# A nanobody against the proline loop of a YdhG-like protein

A proline sits in a loop just past the end of a helix in our target, a YdhG-like domain-containing protein from Actinomycetes. Two alanines follow it, and the helix, nearby strands, a second loop and a helix near the C-terminus complete the site.

The target sequence is: MGKPQTVDEYIGGFAGQGRELLEQVRALVLDAVPAASEAIKWGHPAWVHPSGTILFMVSGHTKHANVVFTPSTREAFDADLADFATGKGSVKLPYGRPVPGDLLRRMMAFRVREHEDDGVLWM

The starting nanobody is: QWQLVESGGGLVQAGGSLRLSCTASGFTVSLGYIGWYRQTAGNEREWVAFITSDGRLSYADSVKGRFTISRDNAKNTVYLQMNSLKPEDTAVYYCAARGPSSYRLSWGQGTPVTVSS

Here is the predicted structure of the unmutated complex.
């Protein structure tokens, strides 16, 4: 088995604080978006709406993880994200720092609603 | 051990109605995710509708306005009311559930639905 085929396998490739953060994000999604299914997309965990669209993704790196949303979702939370490093759709979460669970829940809920109500796809 | 049992499938003419049931044992339907899916031969299962523990409902575009999902907690059962049925609704219908600490869906056996023109 070369590249991970499941989120279990993906997280199993991390140790220490990186593994702990990825496990916390995974648990957060299960609680916040119970309808989403886990998948591996382009080598990284993705959570997929029953309709087939990607809702959001996570990637683990050496010293941080990125949680990736649509640009519209990330932009809707600009004020709340003032203290985080961000990209077009991404939020950087340094290892060893508390996961911003309440903020991420609100972003996940927003992403779900924009898809279900307004038809916003992954790209 | 969880069990999900679908029932109510059958043969119906286009424009008709059926009500599918998904009864759970070993799992409380009000505490988790319940989804209806369908599958035609040679294709992957496709999502139809879901209900979450907090009562949020959602439907695939292909069935909006025609199908209604509901939950009866006393009977530990989720229903799919299918109205204005079309031949393209012909499929095996499955219910699937996920509890609050489970990362994978558990599936029922399926109930076949045939809509004739």

Every structure is computed, and every binding outcome is a prediction drawn from the modelled interface, not a measurement. Numbering runs sequentially along each chain and follows no antibody scheme. Each variant mutates the baseline, meaning the best binder so far, and is compared with it.

## CDR1 and CDR2 at the loops and terminal helix

We begin with p.Tyr33Leu in CDR1, where the tyrosine rests on target Pro34 and Ala35. The prediction places this variant below the baseline. It has no reliable docked position, so I can only infer that leucine covers the proline less well than a flat ring does.

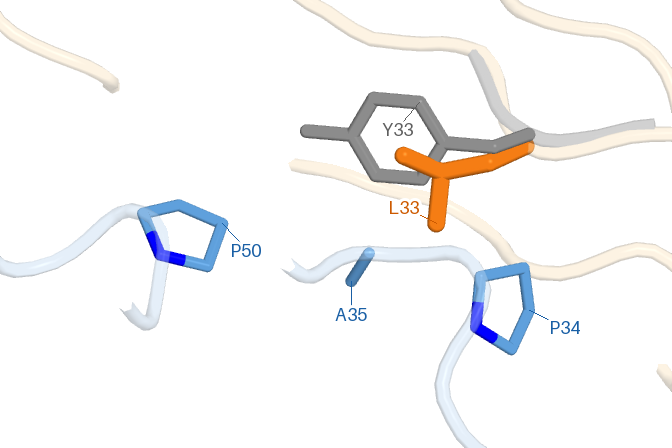
The p.Tyr33Leu variant is overlaid on the baseline pose near target Pro34, Ala35 and Pro50, with the old side chain gray, the new one orange and target residues blue. Each close-up shows one of several predicted models, with close polar atoms joined by dashes; a bond that most other predictions lack is treated as absent in the text.

In CDR2, p.Ser58Arg replaces a serine that grazes target Glu116. Its predicted effect is to reduce binding. A salt bridge looks plausible on paper, but the model settles on no definite arrangement, and arginine may simply be too long here.

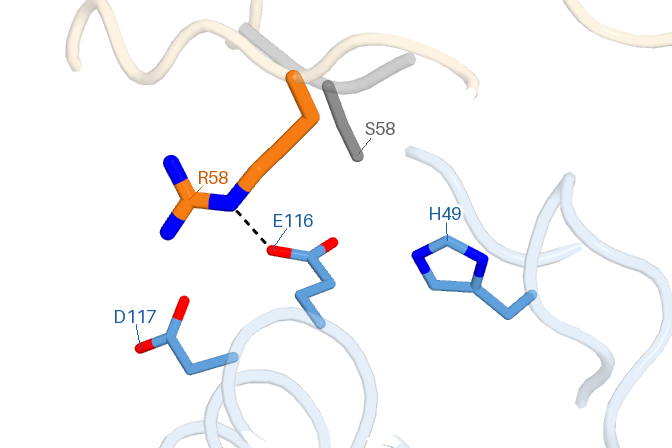
Mutation p.Ser58Arg is shown with target His49, Glu116 and Asp117.

## CDR3 between helix and strands

With p.Tyr103Phe we remove the hydroxyl from a CDR3 ring lying against target Arg26, Leu30 and Glu38. Carrying it, the binder is expected to attach far more firmly, and this becomes the baseline. The ring keeps Leu30 and Glu38 but exchanges Arg26 for the target's Val29 and Trp47. Probably, with no hydroxyl to keep solvated, it can settle into the hydrophobic patch between helix and strands.

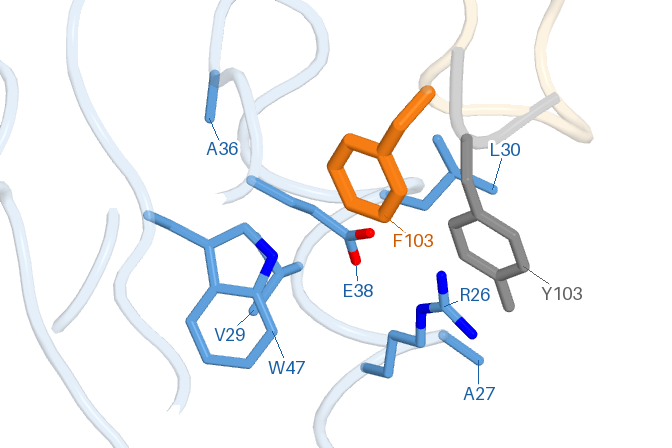
Mutation p.Tyr103Phe appears among target Arg26, Val29, Leu30, Glu38 and Trp47.

The next variant pairs p.Ser101Gly, at a serine that brushes target Leu30, with p.Phe103Tyr, at the ring on Val29, Leu30, Glu38 and Trp47. Modelling puts the pair far below the baseline. Gly101 still only brushes Leu30, and Tyr103 returns to Arg26, giving up Val29 and Trp47, while binder Arg98 gains a hydrogen bond to target Ser37. Given the previous variant, the hydroxyl could explain the loss, though the glycine may contribute.

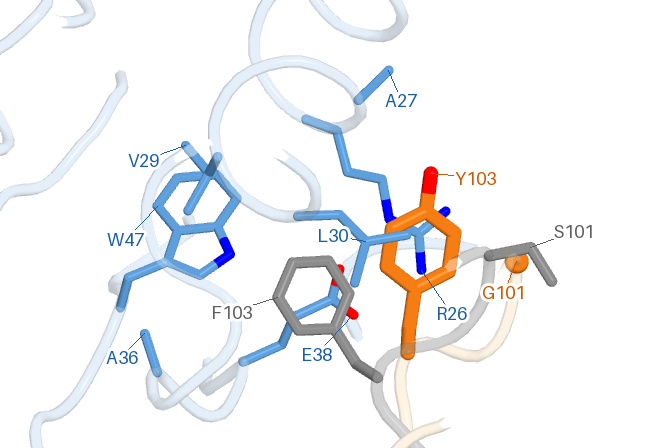
Mutations p.Ser101Gly and p.Phe103Tyr are drawn with target Arg26, Val29, Leu30, Glu38 and Trp47.

## Around the Pro34 loop

Binder Arg98, in CDR3, leans on target Pro34 and hydrogen-bonds to its backbone. What p.Arg98Met does, in the prediction, is sharply reduce binding. No dependable complex emerges, but methionine lacks both the charge and the hydrogen-bond donors that suit a backbone carbonyl, which is a likely reason.

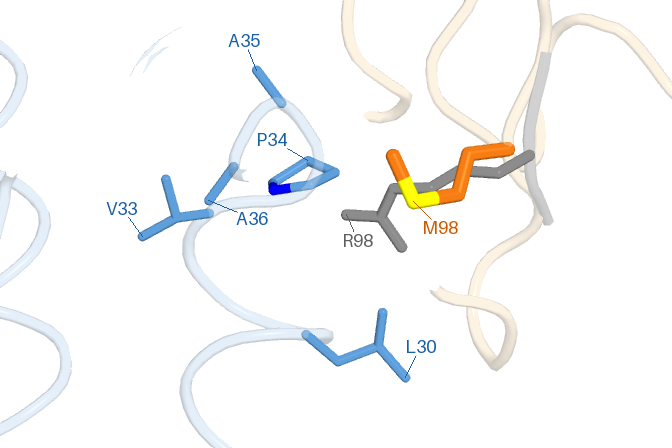
The p.Arg98Met variant is laid onto the baseline pose beside target Pro34, Ala35 and Ala36.

Now p.Phe50Tyr alters a CDR2 ring that covers target Ala35 and Pro50, while p.Arg98Val replaces the arginine on Pro34. With both, the binder is predicted to hold far less firmly, and its placement is uncertain. Valine's side chain cannot bond to the loop, and the added hydroxyl may sit poorly on a nonpolar surface, but I cannot separate the two effects.

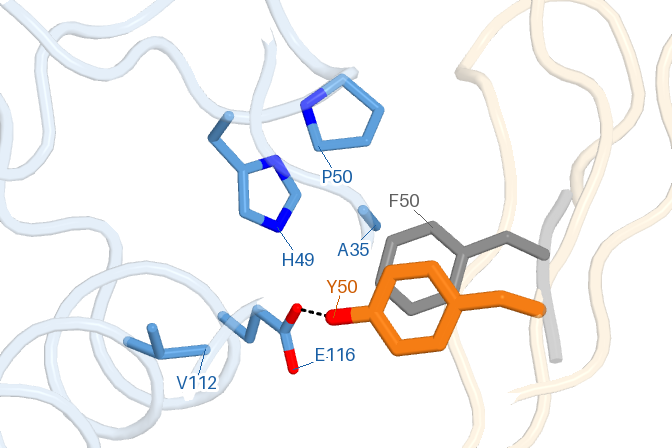
Mutation p.Phe50Tyr is shown with target Ala35, His49 and Pro50.

Back in CDR1, p.Tyr33Val puts a small branched residue in place of the ring on target Pro34 and Ala35. The calculation ranks it far below the baseline and yields no trustworthy contacts. As with leucine, I suspect an aliphatic side chain cannot match the broad face that tyrosine offers the proline.

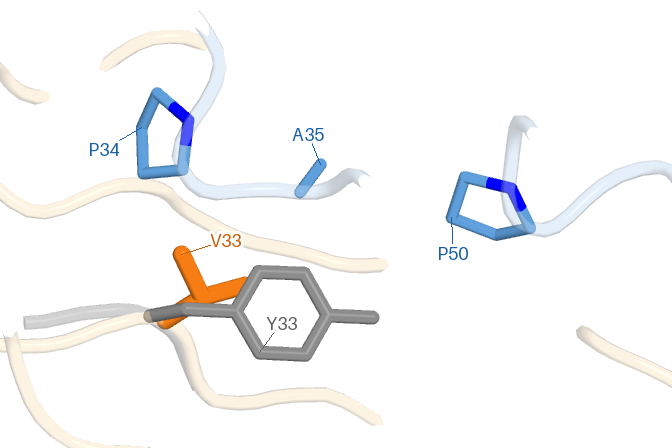
Mutation p.Tyr33Val appears beside target Pro34, Ala35 and Pro50.

Two CDR3 mutations come together next: p.Arg98Lys, at the residue bonded to target Pro34, and p.Leu105Tyr, at a leucine with no persistent target contact. Their computed effect is a large drop in binding. Yet Lys98 bonds to the backbone of Pro34 and Ala36, Tyr105 bonds to that of Ala35, and binder Tyr33 picks up target Pro50. These contacts do not explain the result.

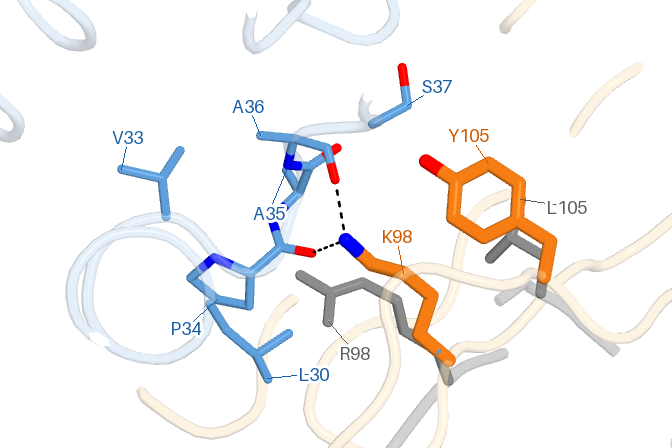
Mutations p.Arg98Lys and p.Leu105Tyr are drawn along target Pro34, Ala35, Ala36 and Ser37.

With p.Arg98Tyr, an aromatic ring takes over from the arginine on target Pro34. This binder is expected to attach much less firmly, and the model cannot place it with confidence. Tyrosine can donate a hydrogen bond, but its neutral, rigid side chain probably presents that donor poorly to the loop.

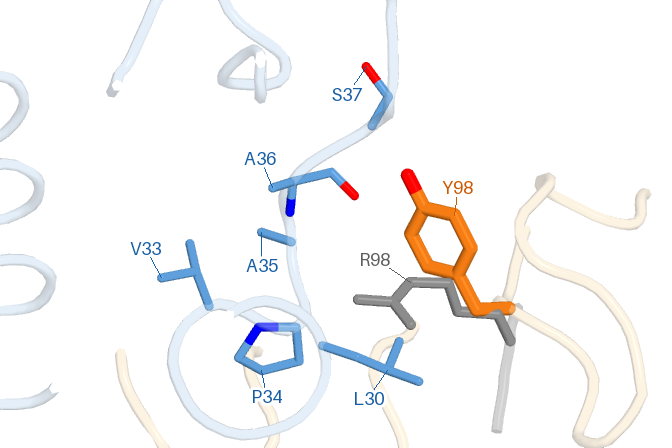
The p.Arg98Tyr variant is superimposed on the baseline pose near target Pro34, Ala35 and Ala36.

## The flanking helices

We return to p.Ser58Arg, now with Phe103 present and the serine lightly touching target His49 and Glu116. The prediction sets it far below the baseline, again without a settled pose. The same direction in two backgrounds suggests that this edge has little room for a long cationic side chain.

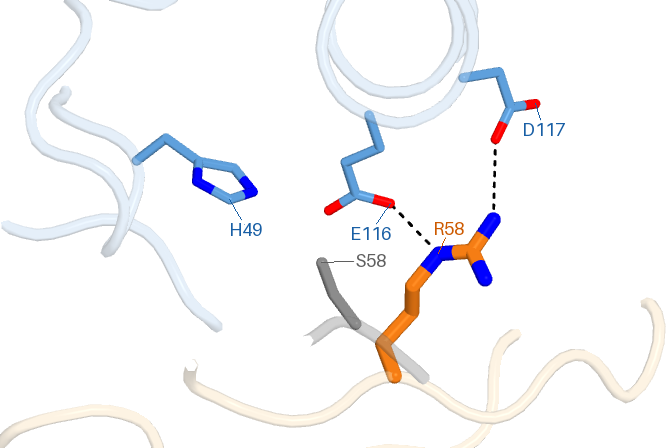
Mutation p.Ser58Arg is seen next to target His49, Glu116 and Asp117.

In the following variant, p.Arg56Gly removes a CDR2 charge that sits close to the like-charged target Arg113, and p.Ser102Lys replaces a CDR3 serine that skims target Leu30. Together they are predicted to weaken binding greatly, leaving no well-defined complex. Any relief of repulsion is apparently outweighed, perhaps because glycine loosens CDR2 or because lysine fits badly beside the helix.

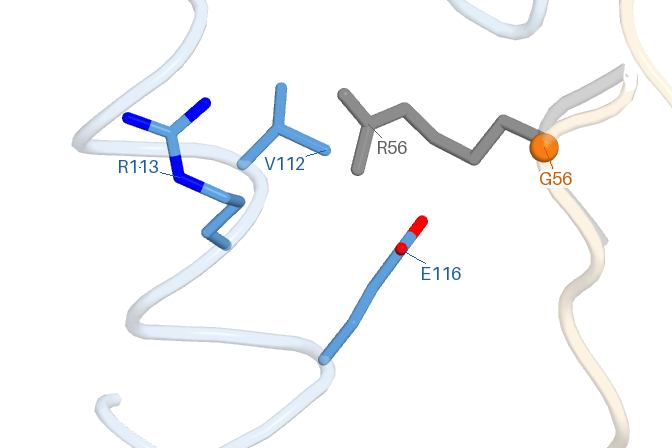
Mutation p.Arg56Gly is overlaid on the baseline pose with target Val112, Arg113 and Glu116.

Then p.Ser101Asn changes the other serine at the edge of target Leu30, and p.Phe103Met replaces the ring on Val29, Leu30, Glu38 and Trp47. Carrying these, the modelled binder grips far less firmly, and its position is unresolved. Flexible methionine may fill the patch less well than a phenyl ring, although the asparagine could share the blame.

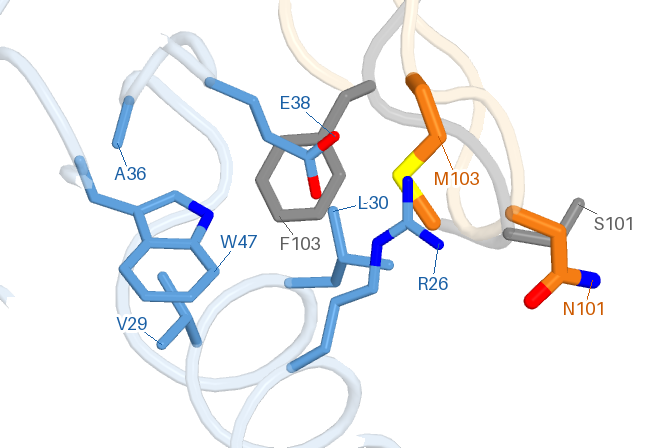
Mutations p.Ser101Asn and p.Phe103Met are shown with target Val29, Leu30, Glu38 and Trp47.

## The ring and backbone of Pro34

Here p.Arg98Lys comes alone, replacing the arginine that touches target Pro34 and bonds to its backbone. Modelling places it above the baseline, and it is carried forward. Lysine bonds to the backbone of both Pro34 and Ala36, so its compact ammonium group seems to fit among the carbonyls better than a flat guanidinium. This also points to p.Leu105Tyr as the liability in the earlier pair, at least alongside lysine.

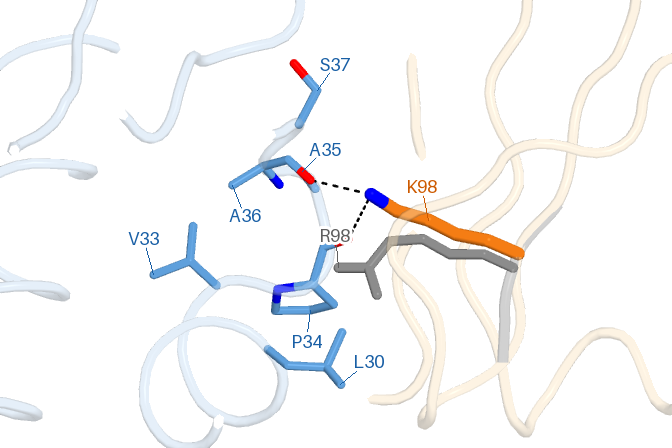
Mutation p.Arg98Lys appears beside target Pro34, Ala35 and Ala36.

In CDR2, p.Thr52Ile changes a threonine that lies against target Pro34. Its predicted effect is to boost binding, so it joins the baseline. Isoleucine keeps the proline contact, while packing is lost between binder Arg56 and target Arg113, and between binder Phe103 and target Ala36. My guess is that a larger, wholly nonpolar side chain suits the proline ring better.

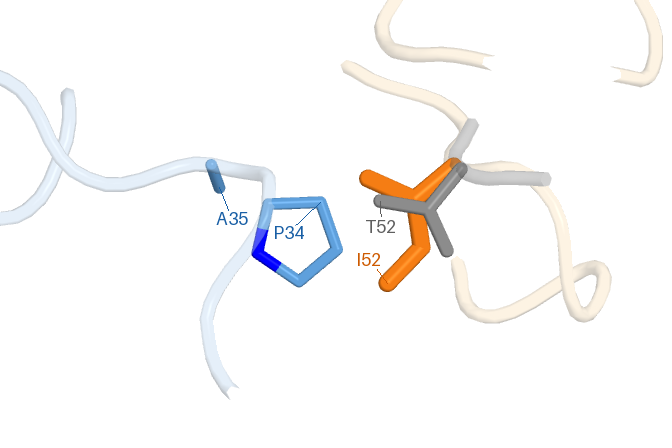
Mutation p.Thr52Ile is drawn with target Pro34 and Ala35.

Binder Lys98 now rests on target Ala35 and bonds to the backbone on either side of it. With p.Lys98Met, the binder is expected to attach far less firmly, and no convincing pose remains. Methionine is similar in size and flexibility, so the missing ammonium group is the likely cause.

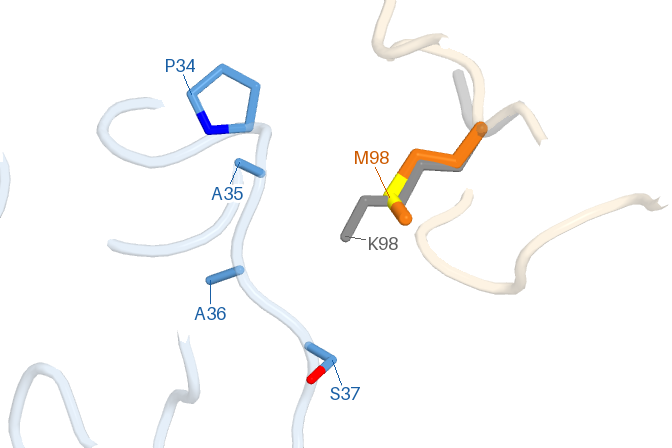
The p.Lys98Met variant is laid onto the baseline pose along target Pro34, Ala35, Ala36 and Ser37.

## Around the rim of the site

Next, p.Gly32Lys adds a side chain at a CDR1 position with no lasting target contact, and p.Leu57Thr replaces a CDR2 leucine that just reaches target Glu116. The calculation ranks the pair above the baseline, and both are kept. Lys32 forms a salt bridge with target Asp31, whereas Thr57 has no regular target partner. Binder Tyr33 regains packing on Pro34, and Lys98 trades its packing on Ala35 for a backbone hydrogen bond. The salt bridge is an attractive explanation, but neither mutation is tested alone.

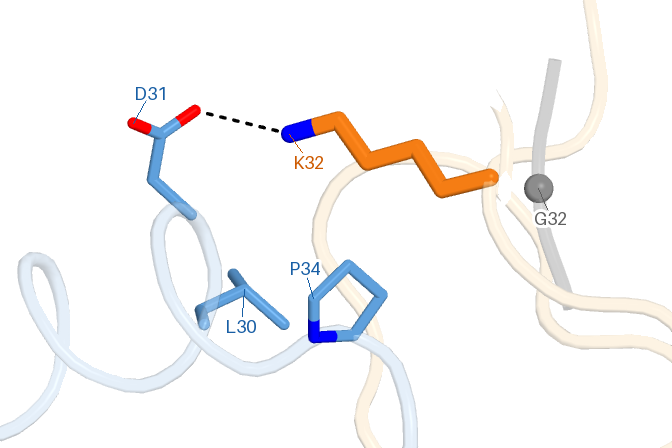
Mutation p.Gly32Lys is shown with target Leu30, Asp31 and Pro34.

In CDR3, p.Ser102Arg changes a serine grazing target Leu30, and p.Phe103Tyr adds a hydroxyl to the ring on Val29, Leu30, Glu38 and Trp47. What they do, by prediction, is cut binding steeply. Arg102 still only grazes Leu30, Tyr103 again leaves Val29 and Trp47 for Arg26, and binder Lys98 loses its bond to target Ala35. The recurring shift makes me suspect the hydroxyl, without clearing the arginine.

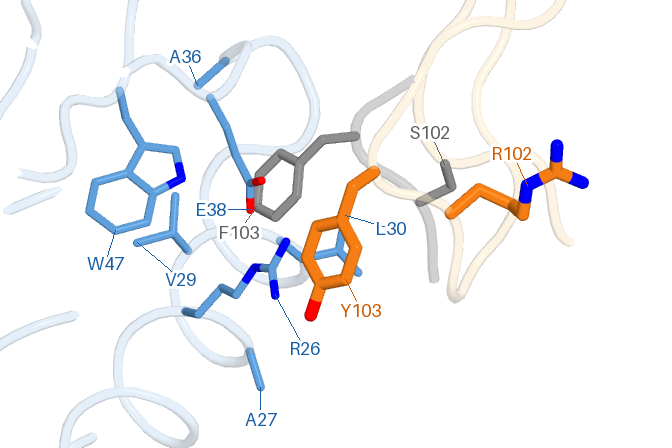
Mutations p.Ser102Arg and p.Phe103Tyr appear among target Arg26, Val29, Leu30, Glu38 and Trp47.

With p.Arg56Glu we reverse the charge of a residue lying against target Arg113, while p.Ser102Trp enlarges the serine beside target Leu30. So altered, the binder is predicted to hold much less firmly. Glu56 makes no stable contact with the target, and Trp102 hardly meets Leu30. Binder Phe103 loses target Val29 and Trp47, and Lys98 loses its bond to Ala35. The bulky tryptophan may displace CDR3, though the charge reversal could matter too.

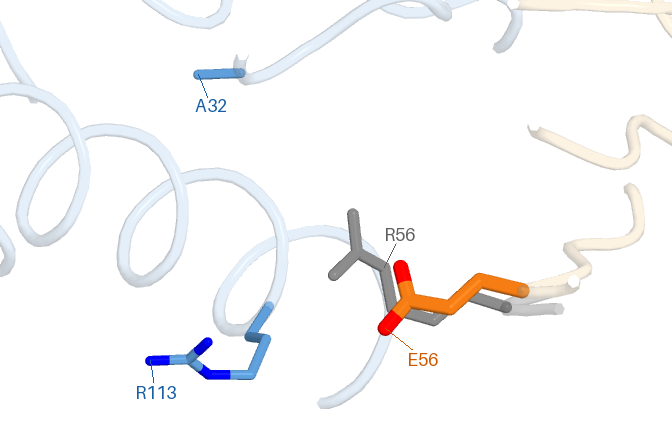
Mutation p.Arg56Glu is drawn with target Ala32 and Arg113.

## The interface as a whole

The best design of the series carries p.Gly32Lys, p.Thr52Ile, p.Leu57Thr, p.Arg98Lys and p.Tyr103Phe. It is predicted to bind far better than the start, with a confidently modelled interface.

Its sequence is: QWQLVESGGGLVQAGGSLRLSCTASGFTVSLKYIGWYRQTAGNEREWVAFIISDGRTSYADSVKGRFTISRDNAKNTVYLQMNSLKPEDTAVYYCAAKGPSSFRLSWGQGTPVTVSS

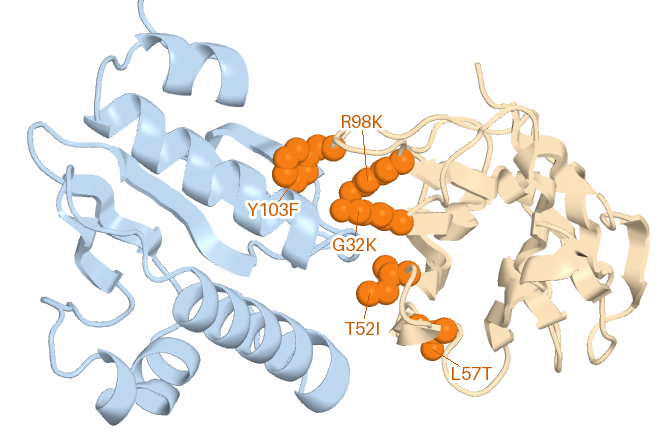
The whole complex shows the target in pale blue and the binder in pale orange, with side chains that differ from the start as orange spheres.

The predictions favor a binder that surrounds the target's Pro34 loop with nonpolar surface while satisfying its backbone. On the binder, that means lysine at 98 for the carbonyls of Pro34, Ala35 and Ala36, tyrosine at 33 over the proline, and isoleucine at 52 beside it. Phenylalanine at 103, against target Val29, Leu30, Glu38 and Trp47, gives the largest predicted gain. Lysine at 32 opposite target Asp31 also looks useful, though it arrives together with Thr57.

On the second loop, binder Phe50 meets target Pro50, and the binder's own framework Trp47 covers His49, Pro50 and Ser51. Neither is varied alone, so the case for keeping these aromatics rests on their contacts.

The predictions disfavor an uncharged residue at binder position 98, leucine or valine at 33, a ring hydroxyl at 103, arginine at 58 and probably tyrosine at 105. Changes at 56, 101 and 102 appear only in losing pairs, so their individual effects remain open. A nearby opposite charge is not enough to justify a mutation here, since neither binder Arg58 near target Glu116 nor binder Glu56 near target Arg113 yields a dependable salt bridge in the models.